# A nanobody against limonene-1,2-epoxide hydrolase

The surface this nanobody covers on Nocardia seriolae limonene-1,2-epoxide hydrolase combines helices, strands and loops, with exposed hydrophobic side chains among charged ones. All structures are computed, and each mutation's effect is inferred from those models rather than measured.

Target sequence: MSTTPETRTVIENYIRAMLARFDTTAPITQEVHGVLADGDRAVAEWTTRATTAAGEEYVNDVVITFRVTGGRIAEAREHFDTAYAARLLFNAG

Starting nanobody: DVQLVESGGGLVQPGGSLRLSCAASESFFIPGFMAWYRQGPGEQRELVAVIFTETDSAYADSVKGRFTISRDNAKNMVYLLMSNLRPEDTAVYYCNRISLRPWGQGTQVTVSS

Structure prediction before any mutation:
């Protein structure tokens, strides 16, 4: 008897592995808000936070949509404000 | 263990071109944004280029117009095409998804006559 869709487990494991690999010398954090799963599709939401060298706060909301096939992520698409991200990524140093 | 494998570096004369490649191990997925960094001797690692989507990318001022980041989702690959190379581009180049550990070994690019 299955209690939780395999899709949710696959995505939660992916997020955990990704977060565990953040470089702790970079002042960037990811606050995961949750995972929604329905069939072979999932959505993950989180907030990325960083502080630039000049003390500016960067806050960006991120949504990733997924499709899972055979226990593996087959597709993933990230959505966030990329113009804002580019400004901070290149102006932070 | 997730590993990022950079390749395609080498020794090239000023004005030359190279294409760097980035492959992720089977346990790390590249669909999402990726970036290229570089580190010269005794320097800190600096961001060179980032690709957010198929058509949305950004570059450090020092490489704009000379470097192009791209991706091939079917092959799970990210590339950095470097043209009109200069001695100051000499560095070890790394790909990564913003500050993820571990970093790969990188690929050395040396621009010298």
């Amino acid at each position: 008897m299955s209690t939780t869709p395999e899709t949710r487990t696959v995505i939660e494991n992916y997020i955990r592995a990704m977060l565990a690999r953040f470089d702790t010398t970079a002042p960037i954090t990811q606050e995961v808000h949750g995972v929604l799963a329905d069939g072979d599709r999932a959505v993950a939401e989180w907030t990325t936070r960083a502080t630039t060298a000049a003390g500016e706060e960067y806050v960006n909301d991120v949504v990733i949509t997924f499709r899972v096939t055979g226990g593996r992520i087959a597709e993933a698409r990230e959505h966030f404000d990329t113009a804002y991200a580019a400004r901070l990524l290149f102006n932070a140093g | 263990d997730v590993q990022l494998v950079e390749s395609g570096g080498g020794l090239v004369q000023p004005g030359g071109s190279l294409r760097l490649s980035c492959a992720a191990s089977e346990s790390f997925f590249i669909p999402g944004f990726m970036a290229w960094y570089r580190q010269g001797p005794g320097e800190q690692r600096e961001l060179v280029a980032v690709i957010f989507t198929e058509t949305d990318s950004a570059y450090a001022d020092s490489v704009k117009g000379r470097f192009t980041i791209s991706r091939d989702n079917a092959k799970n690959m990210v590339y950095l095409l470097m043209s009109n190379l200069r001695p100051e581009d000499t560095a070890v180049y790394y790909c990564n998804r913003i500050s993820l550990r571990p970093w790969g070994q990188g690929t050395q690019v040396t621009v010298s006559s």

Numbering is sequential along each chain, without an antibody scheme. Initially, the binder's CDR1 meets target A76, E78 and F80, while CDR2 covers the stretch from F80 to F90. CDR3 reaches target R21 through D23, as well as E78 and L89. Each round mutates the binder's working design, the best so far, and only a higher-ranking variant replaces it.

## Round 1: F52L/E54Y

What follows from putting F52L and E54Y into CDR2?

Prediction: The pair ranks higher and becomes the working design. F52 lay across target F80, T82, A85, A86 and L89, whereas leucine keeps only T82. E54 had no stable partner, but tyrosine rests against target R77 and H79 and makes a backbone hydrogen bond to E78. Binder T53 also gains target E78 and F80, while binder D1 loses its salt bridge to target R21. Closer seating against the strand may explain the gain.

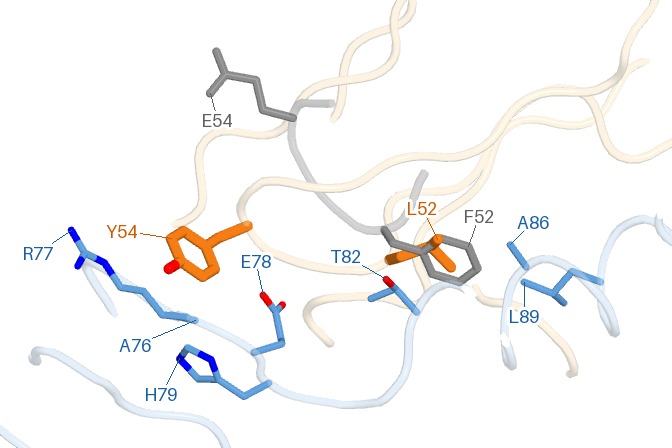
F52L/E54Y near target R77, E78, H79 and T82, with old side chains gray, new ones orange and target residues blue. These views use one predicted model apiece and draw its polar contacts as dashes; a bond that most other predictions lack is treated as absent in the text.

## Round 2: S99G

Does S99G in CDR3 matter?

Prediction: The ranking is about level, so serine stays. It only grazed target I28, and glycine brushes F22, D23 and I28, suggesting that the side chain contributes little here.

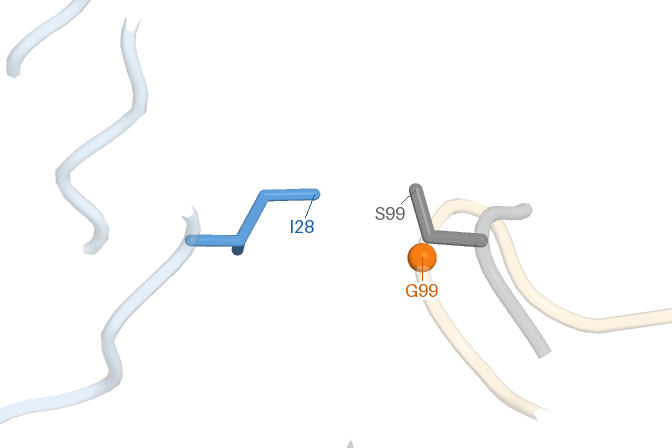
S99G near target I28.

## Round 3: P31F/M34P

How does CDR1 respond to P31F/M34P?

Prediction: The calculation favors the pair, and both are kept. Proline 31 touched target Y14, and the larger phenylalanine adds M18, plausibly burying more hydrophobic surface. Position 34 has no lasting contact before or after, though proline could influence loop shape, so neither mutation gets sole credit.

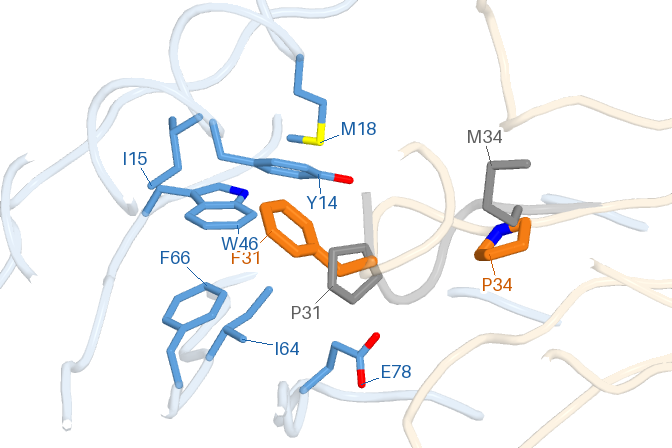
P31F/M34P with target Y14, M18, W46, I64 and F66.

## Round 4: L52F

What happens when L52F restores the original CDR2 residue?

Prediction: It ranks far lower. Beyond leucine's contact with target T82, phenylalanine recovers F80, A85, A86 and L89. However, binder T53 loses target E78 and F80, and binder Y54 loses its backbone bond to E78. The ring seems to gain its own contacts at its neighbors' expense.

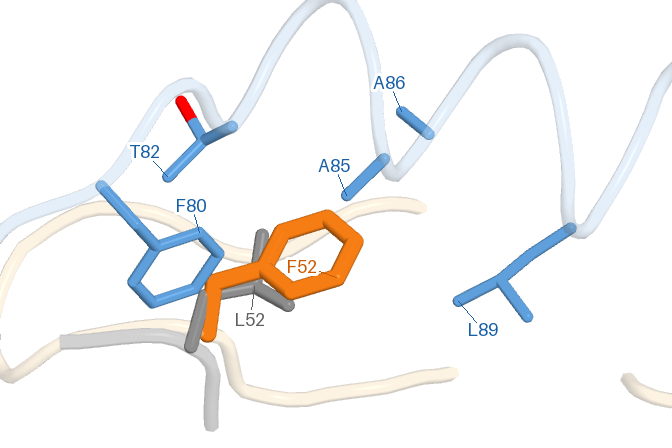
L52F with target F80, T82, A85, A86 and L89.

## Round 5: F33M

How does F33M in CDR1 compare?

Prediction: Methionine ranks higher and is carried forward. Both residues lie against target F80, so the contacts do not explain the difference. A flexible hydrophobic chain may simply fit more easily than a rigid ring.

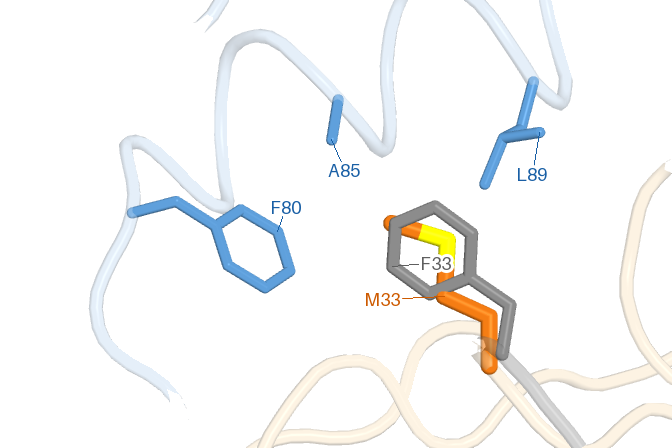
F33M with target F80, A85 and L89.

## Round 6: S27V/L52V

What do S27V in CDR1 and L52V in CDR2 do together?

Prediction: They are strongly disfavored. Previously S27 skimmed target Y14 and L52 met T82, but now the nanobody cannot be placed reliably. Valine's branching near the backbone could disturb either loop.

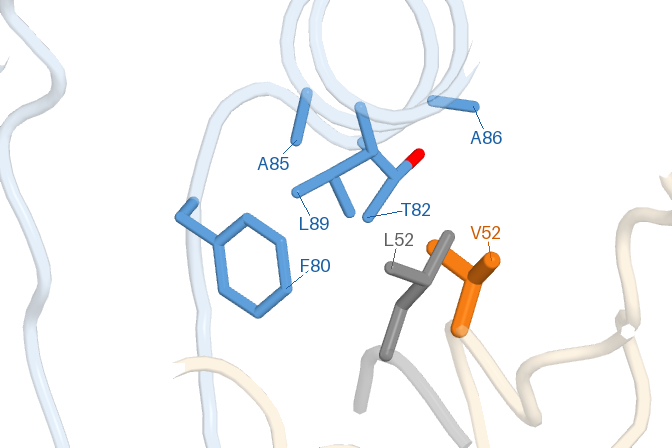
L52V with target F80, T82, A85, A86 and L89.

## Round 7: S99G

What does S99G do now that CDR1 has changed?

Prediction: The ranking hardly moves, and serine remains. Its contact with target F22 gives way to a hydrogen bond between the backbones of glycine and target D23, apparently an even trade.

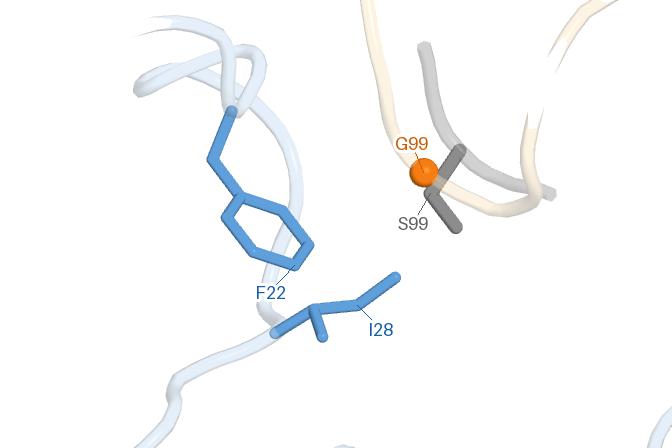
S99G near target F22 and I28.

## Round 8: Y54L/R97L

How do Y54L in CDR2 and R97L in CDR3 fare?

Prediction: The variant ranks much lower. Tyrosine's contacts with target R77 and H79 and its backbone bond to E78 dwindle to light touches on R77 and E78. L97 removes a positive charge near target R21 but finds no stable partner. Binder F31 also loses target F66 and E78, and framework R71 loses its salt bridge to E78. These losses probably outweigh any relief from repulsion.

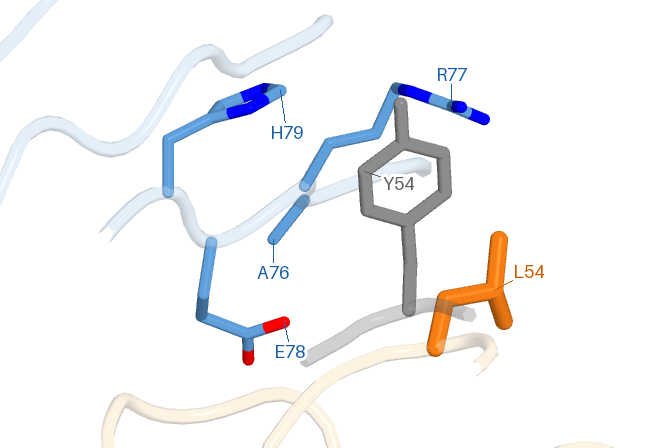
Y54L with target A76, R77, E78 and H79.

## Round 9: T53S/S99D

What comes of T53S in CDR2 with S99D in CDR3?

Prediction: The calculation disfavors them. Serine lacks threonine's methyl group and keeps target E78 but loses F80. Aspartate 99 gives up target F22 and scarcely reaches I28. Either lost aromatic contact could matter, even though binder V50 gains target L89.

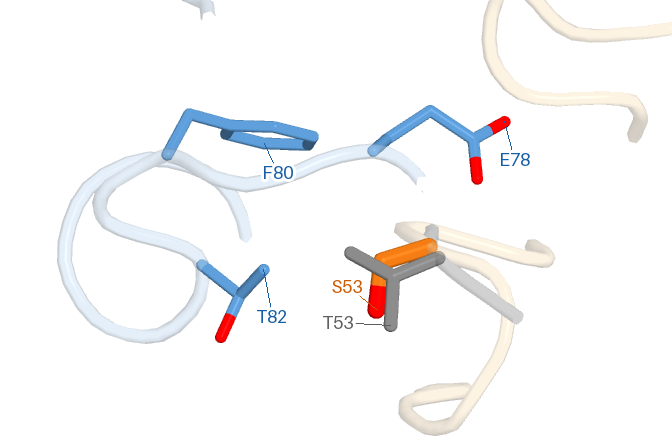
T53S with target E78, F80 and T82.

## Round 10: S27R/L52P

What is the effect of S27R/L52P, in CDR1 and CDR2?

Prediction: The design falls far down the ranking. S27 lightly touched target Y14 and L52 rested on T82, but the variant has no dependable modelled position. Proline may distort CDR2, though arginine's part cannot be separated out.

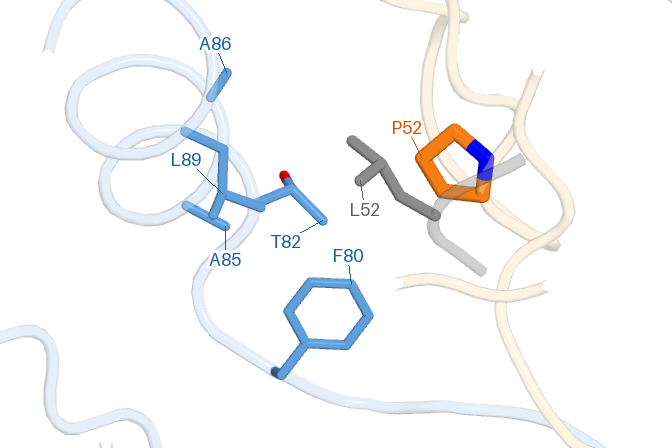
L52P with target F80, T82, A85, A86 and L89.

## Round 11: F31L/V50L

What happens with F31L in CDR1 and V50L in CDR2?

Prediction: This pair is heavily disfavored. In the working design, F31 now sits among target Y14, M18, W46, I64, F66 and E78, and leucine retains only Y14, I64 and F66. Position 50 touches target F90 either way, while binder D56 loses its hydrogen bond to target T82. An underfilled pocket is a plausible cause, though V50L may contribute.

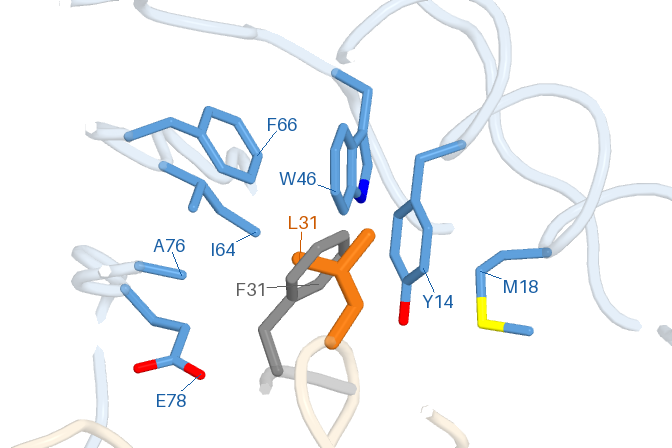
F31L with target Y14, M18, W46, I64, F66 and E78.

## Round 12: V50Y/L100A

How does V50Y in CDR2 combine with L100A in CDR3?

Prediction: The combination ranks far lower. Tyrosine keeps valine's contact with target F90, while alanine loses leucine's contact with F22. The nanobody shifts, separating its F31 from target F66 and E78 and its framework L47 from target L89. Either added bulk or lost packing could drive that movement.

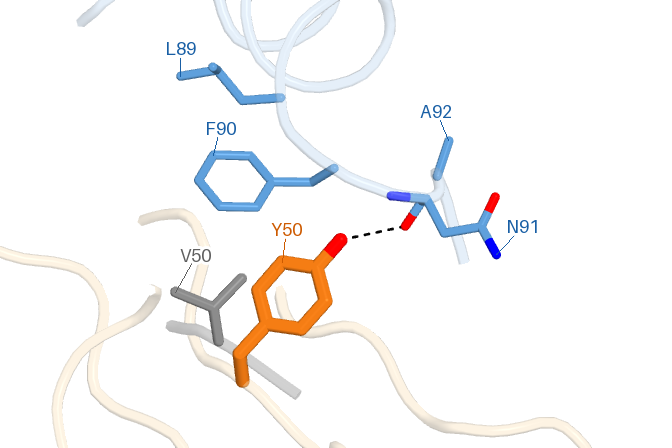
V50Y near target L89 and F90.

## Round 13: A58I/S99Y

Where does A58I/S99Y, in CDR2 and CDR3, rank?

Prediction: It ranks lower. Isoleucine adds target A86 to alanine's contact with F90, and tyrosine 99 trades target F22 for I28. Binder V50 moves from target F90 to L89, and the hydrogen bond from binder D56 to target T82 disappears. The extra bulk may unsettle CDR2.

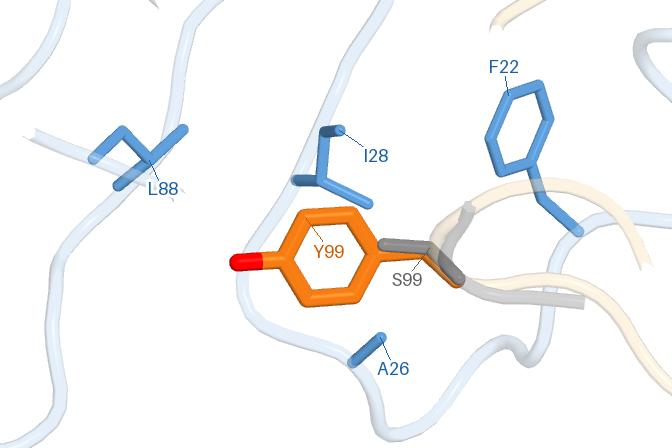
S99Y with target F22, A26, I28 and L88.

## Round 14: L100A

What does L100A do alone?

Prediction: It is favored and joins the working design. Leucine lay against target F22, whereas alanine only skims R21, F22 and D23. Binder R97 gains a hydrogen bond to the target M18 backbone, and binder R101 bonds to the A20 backbone and rests on R21. The smaller residue may let CDR3 settle closer. This points to V50Y, alone or in combination, as the problem in round 12.

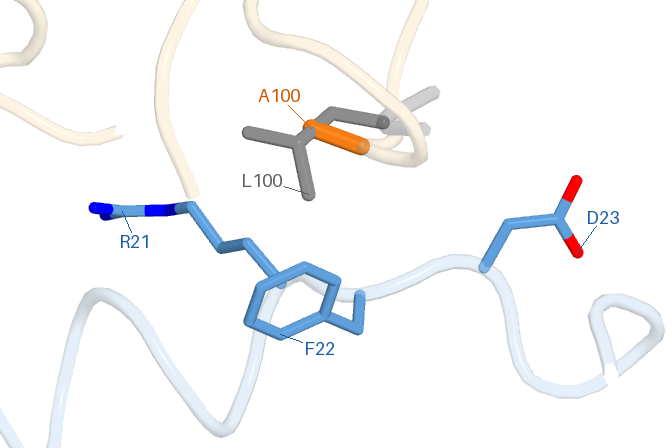
L100A with target R21, F22 and D23.

## Round 15: I30G/S99G

What follows from I30G in CDR1 with S99G in CDR3?

Prediction: The pair is disfavored. I30 touched target Y14 and I73 and made a backbone bond to Y14, which glycine merely grazes. Binder F31 takes over that bond and moves toward target I73 and A76, leaving M18, W46 and I64. G99 keeps the backbone bond to target D23 but loses F22. Since S99G was neutral in earlier designs, I30G is the likelier cause.

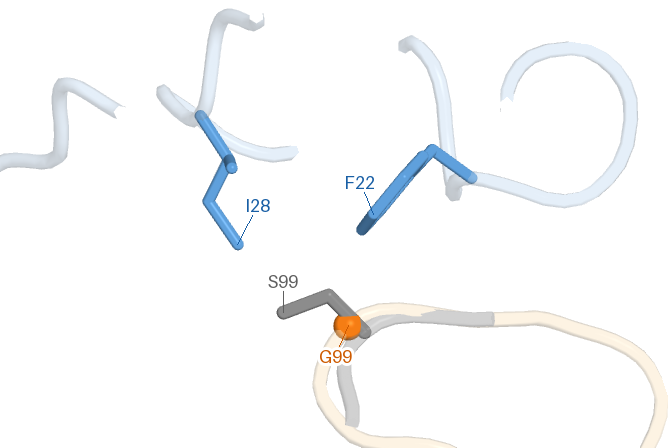
S99G beside target F22 and I28.

## Round 16: D56L/R97K

How do D56L in CDR2 and R97K in CDR3 perform?

Prediction: They rank much lower. Leucine replaces aspartate's hydrogen bond to target T82 with nonpolar contact. Lysine keeps arginine's charge but loses both its packing and its hydrogen bond with target M18, only brushing Y14. Binder V2 and F28 also leave target R21, and binder I30 loses its bond to Y14. Specific hydrogen bonds may matter at either mutated position.

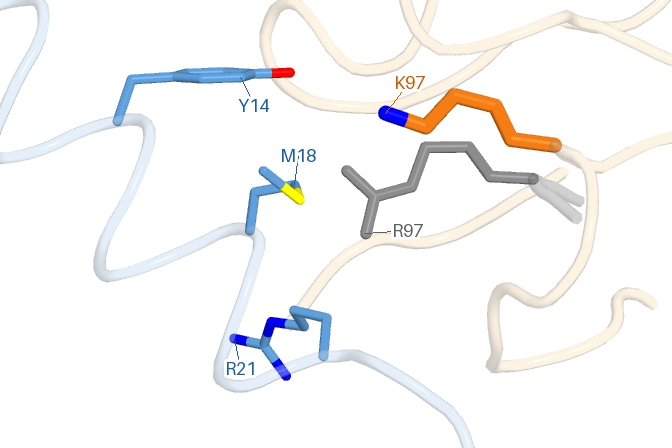
R97K with target Y14, M18 and R21.

## Round 17: F29L/F31Y

What is the result of F29L/F31Y in CDR1?

Prediction: The ranking drops. Position 29 goes from slight contact with target Y14 to none that persists. Tyrosine 31 leaves phenylalanine's pocket for target I73 and A76, with a backbone bond to Y14, while binder I30 loses Y14 and I73. The hydroxyl may suit that largely nonpolar pocket poorly, although F29L could also reshape the loop.

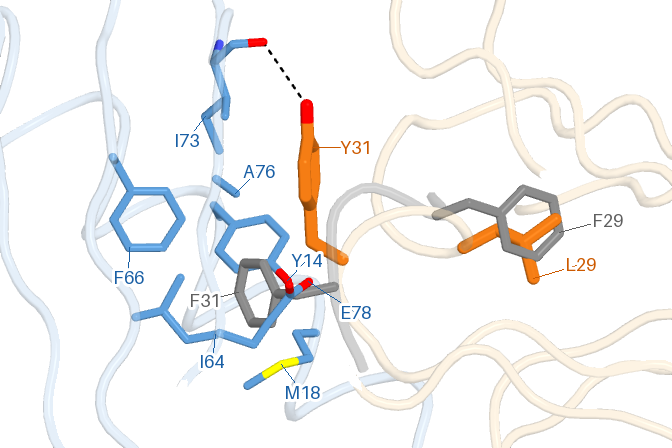
F29L/F31Y with target Y14, M18, F66, I73 and A76.

## Round 18: L52V/Y54G

How does CDR2 respond to L52V/Y54G?

Prediction: The calculation strongly disfavors it. L52 met target T82, and Y54 engaged R77, E78 and H79, but the variant has no trustworthy placement. Shrinking both residues may remove too much support from the loop.

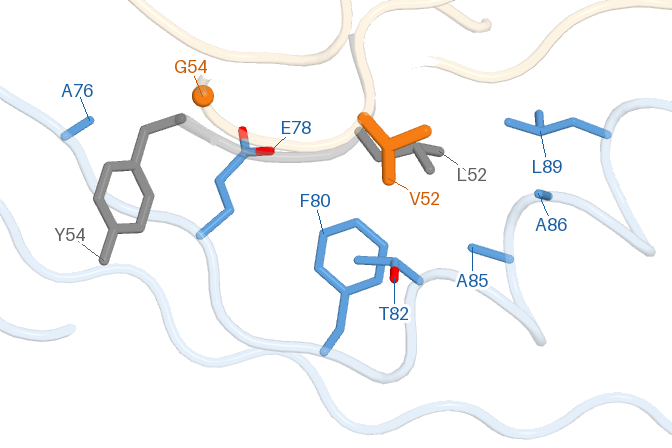
L52V/Y54G with target A76, E78, F80 and T82.

## The resulting design

The best design comes from round 14 and carries P31F/F33M/M34P/F52L/E54Y/L100A. It ranks far above the start, with a confidently predicted interface.

Final nanobody: DVQLVESGGGLVQPGGSLRLSCAASESFFIFGMPAWYRQGPGEQRELVAVILTYTDSAYADSVKGRFTISRDNAKNMVYLLMSNLRPEDTAVYYCNRISARPWGQGTQVTVSS

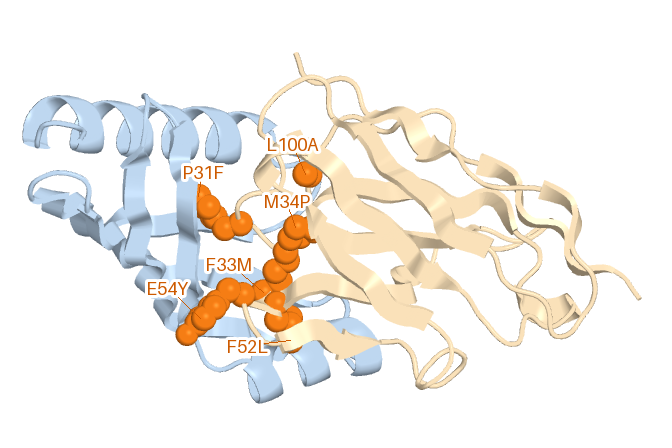
The final complex, with the target pale blue, the binder pale orange and changed side chains as orange spheres.

## What this target wants

In CDR1, the predictions favor phenylalanine at 31, among target Y14, M18, W46, I64 and F66, with I30 beside it and a flexible methionine at 33 against target F80.

In CDR2, they favor leucine over phenylalanine at 52, apparently letting T53 and an aromatic Y54 lie along target R77 to F80. Binder D56 supplies a hydrogen bond to target T82, and framework R71 a salt bridge to E78. Compact V50 and A58 cover target F90 alongside framework L47.

In CDR3, they favor a small alanine at 100, with R97 and R101 bonding to the target backbone from M18 to R21. Position 99 tolerates serine or glycine.

The clearest thing to avoid in these models is phenylalanine at 52. Evidence from paired mutations also cautions against valine or proline there, leucine or tyrosine at 31, extra bulk at 50 or 58, and replacing I30, Y54, D56 or R97. A side chain seems best judged by what it lets its neighbors do as well as by its own contacts.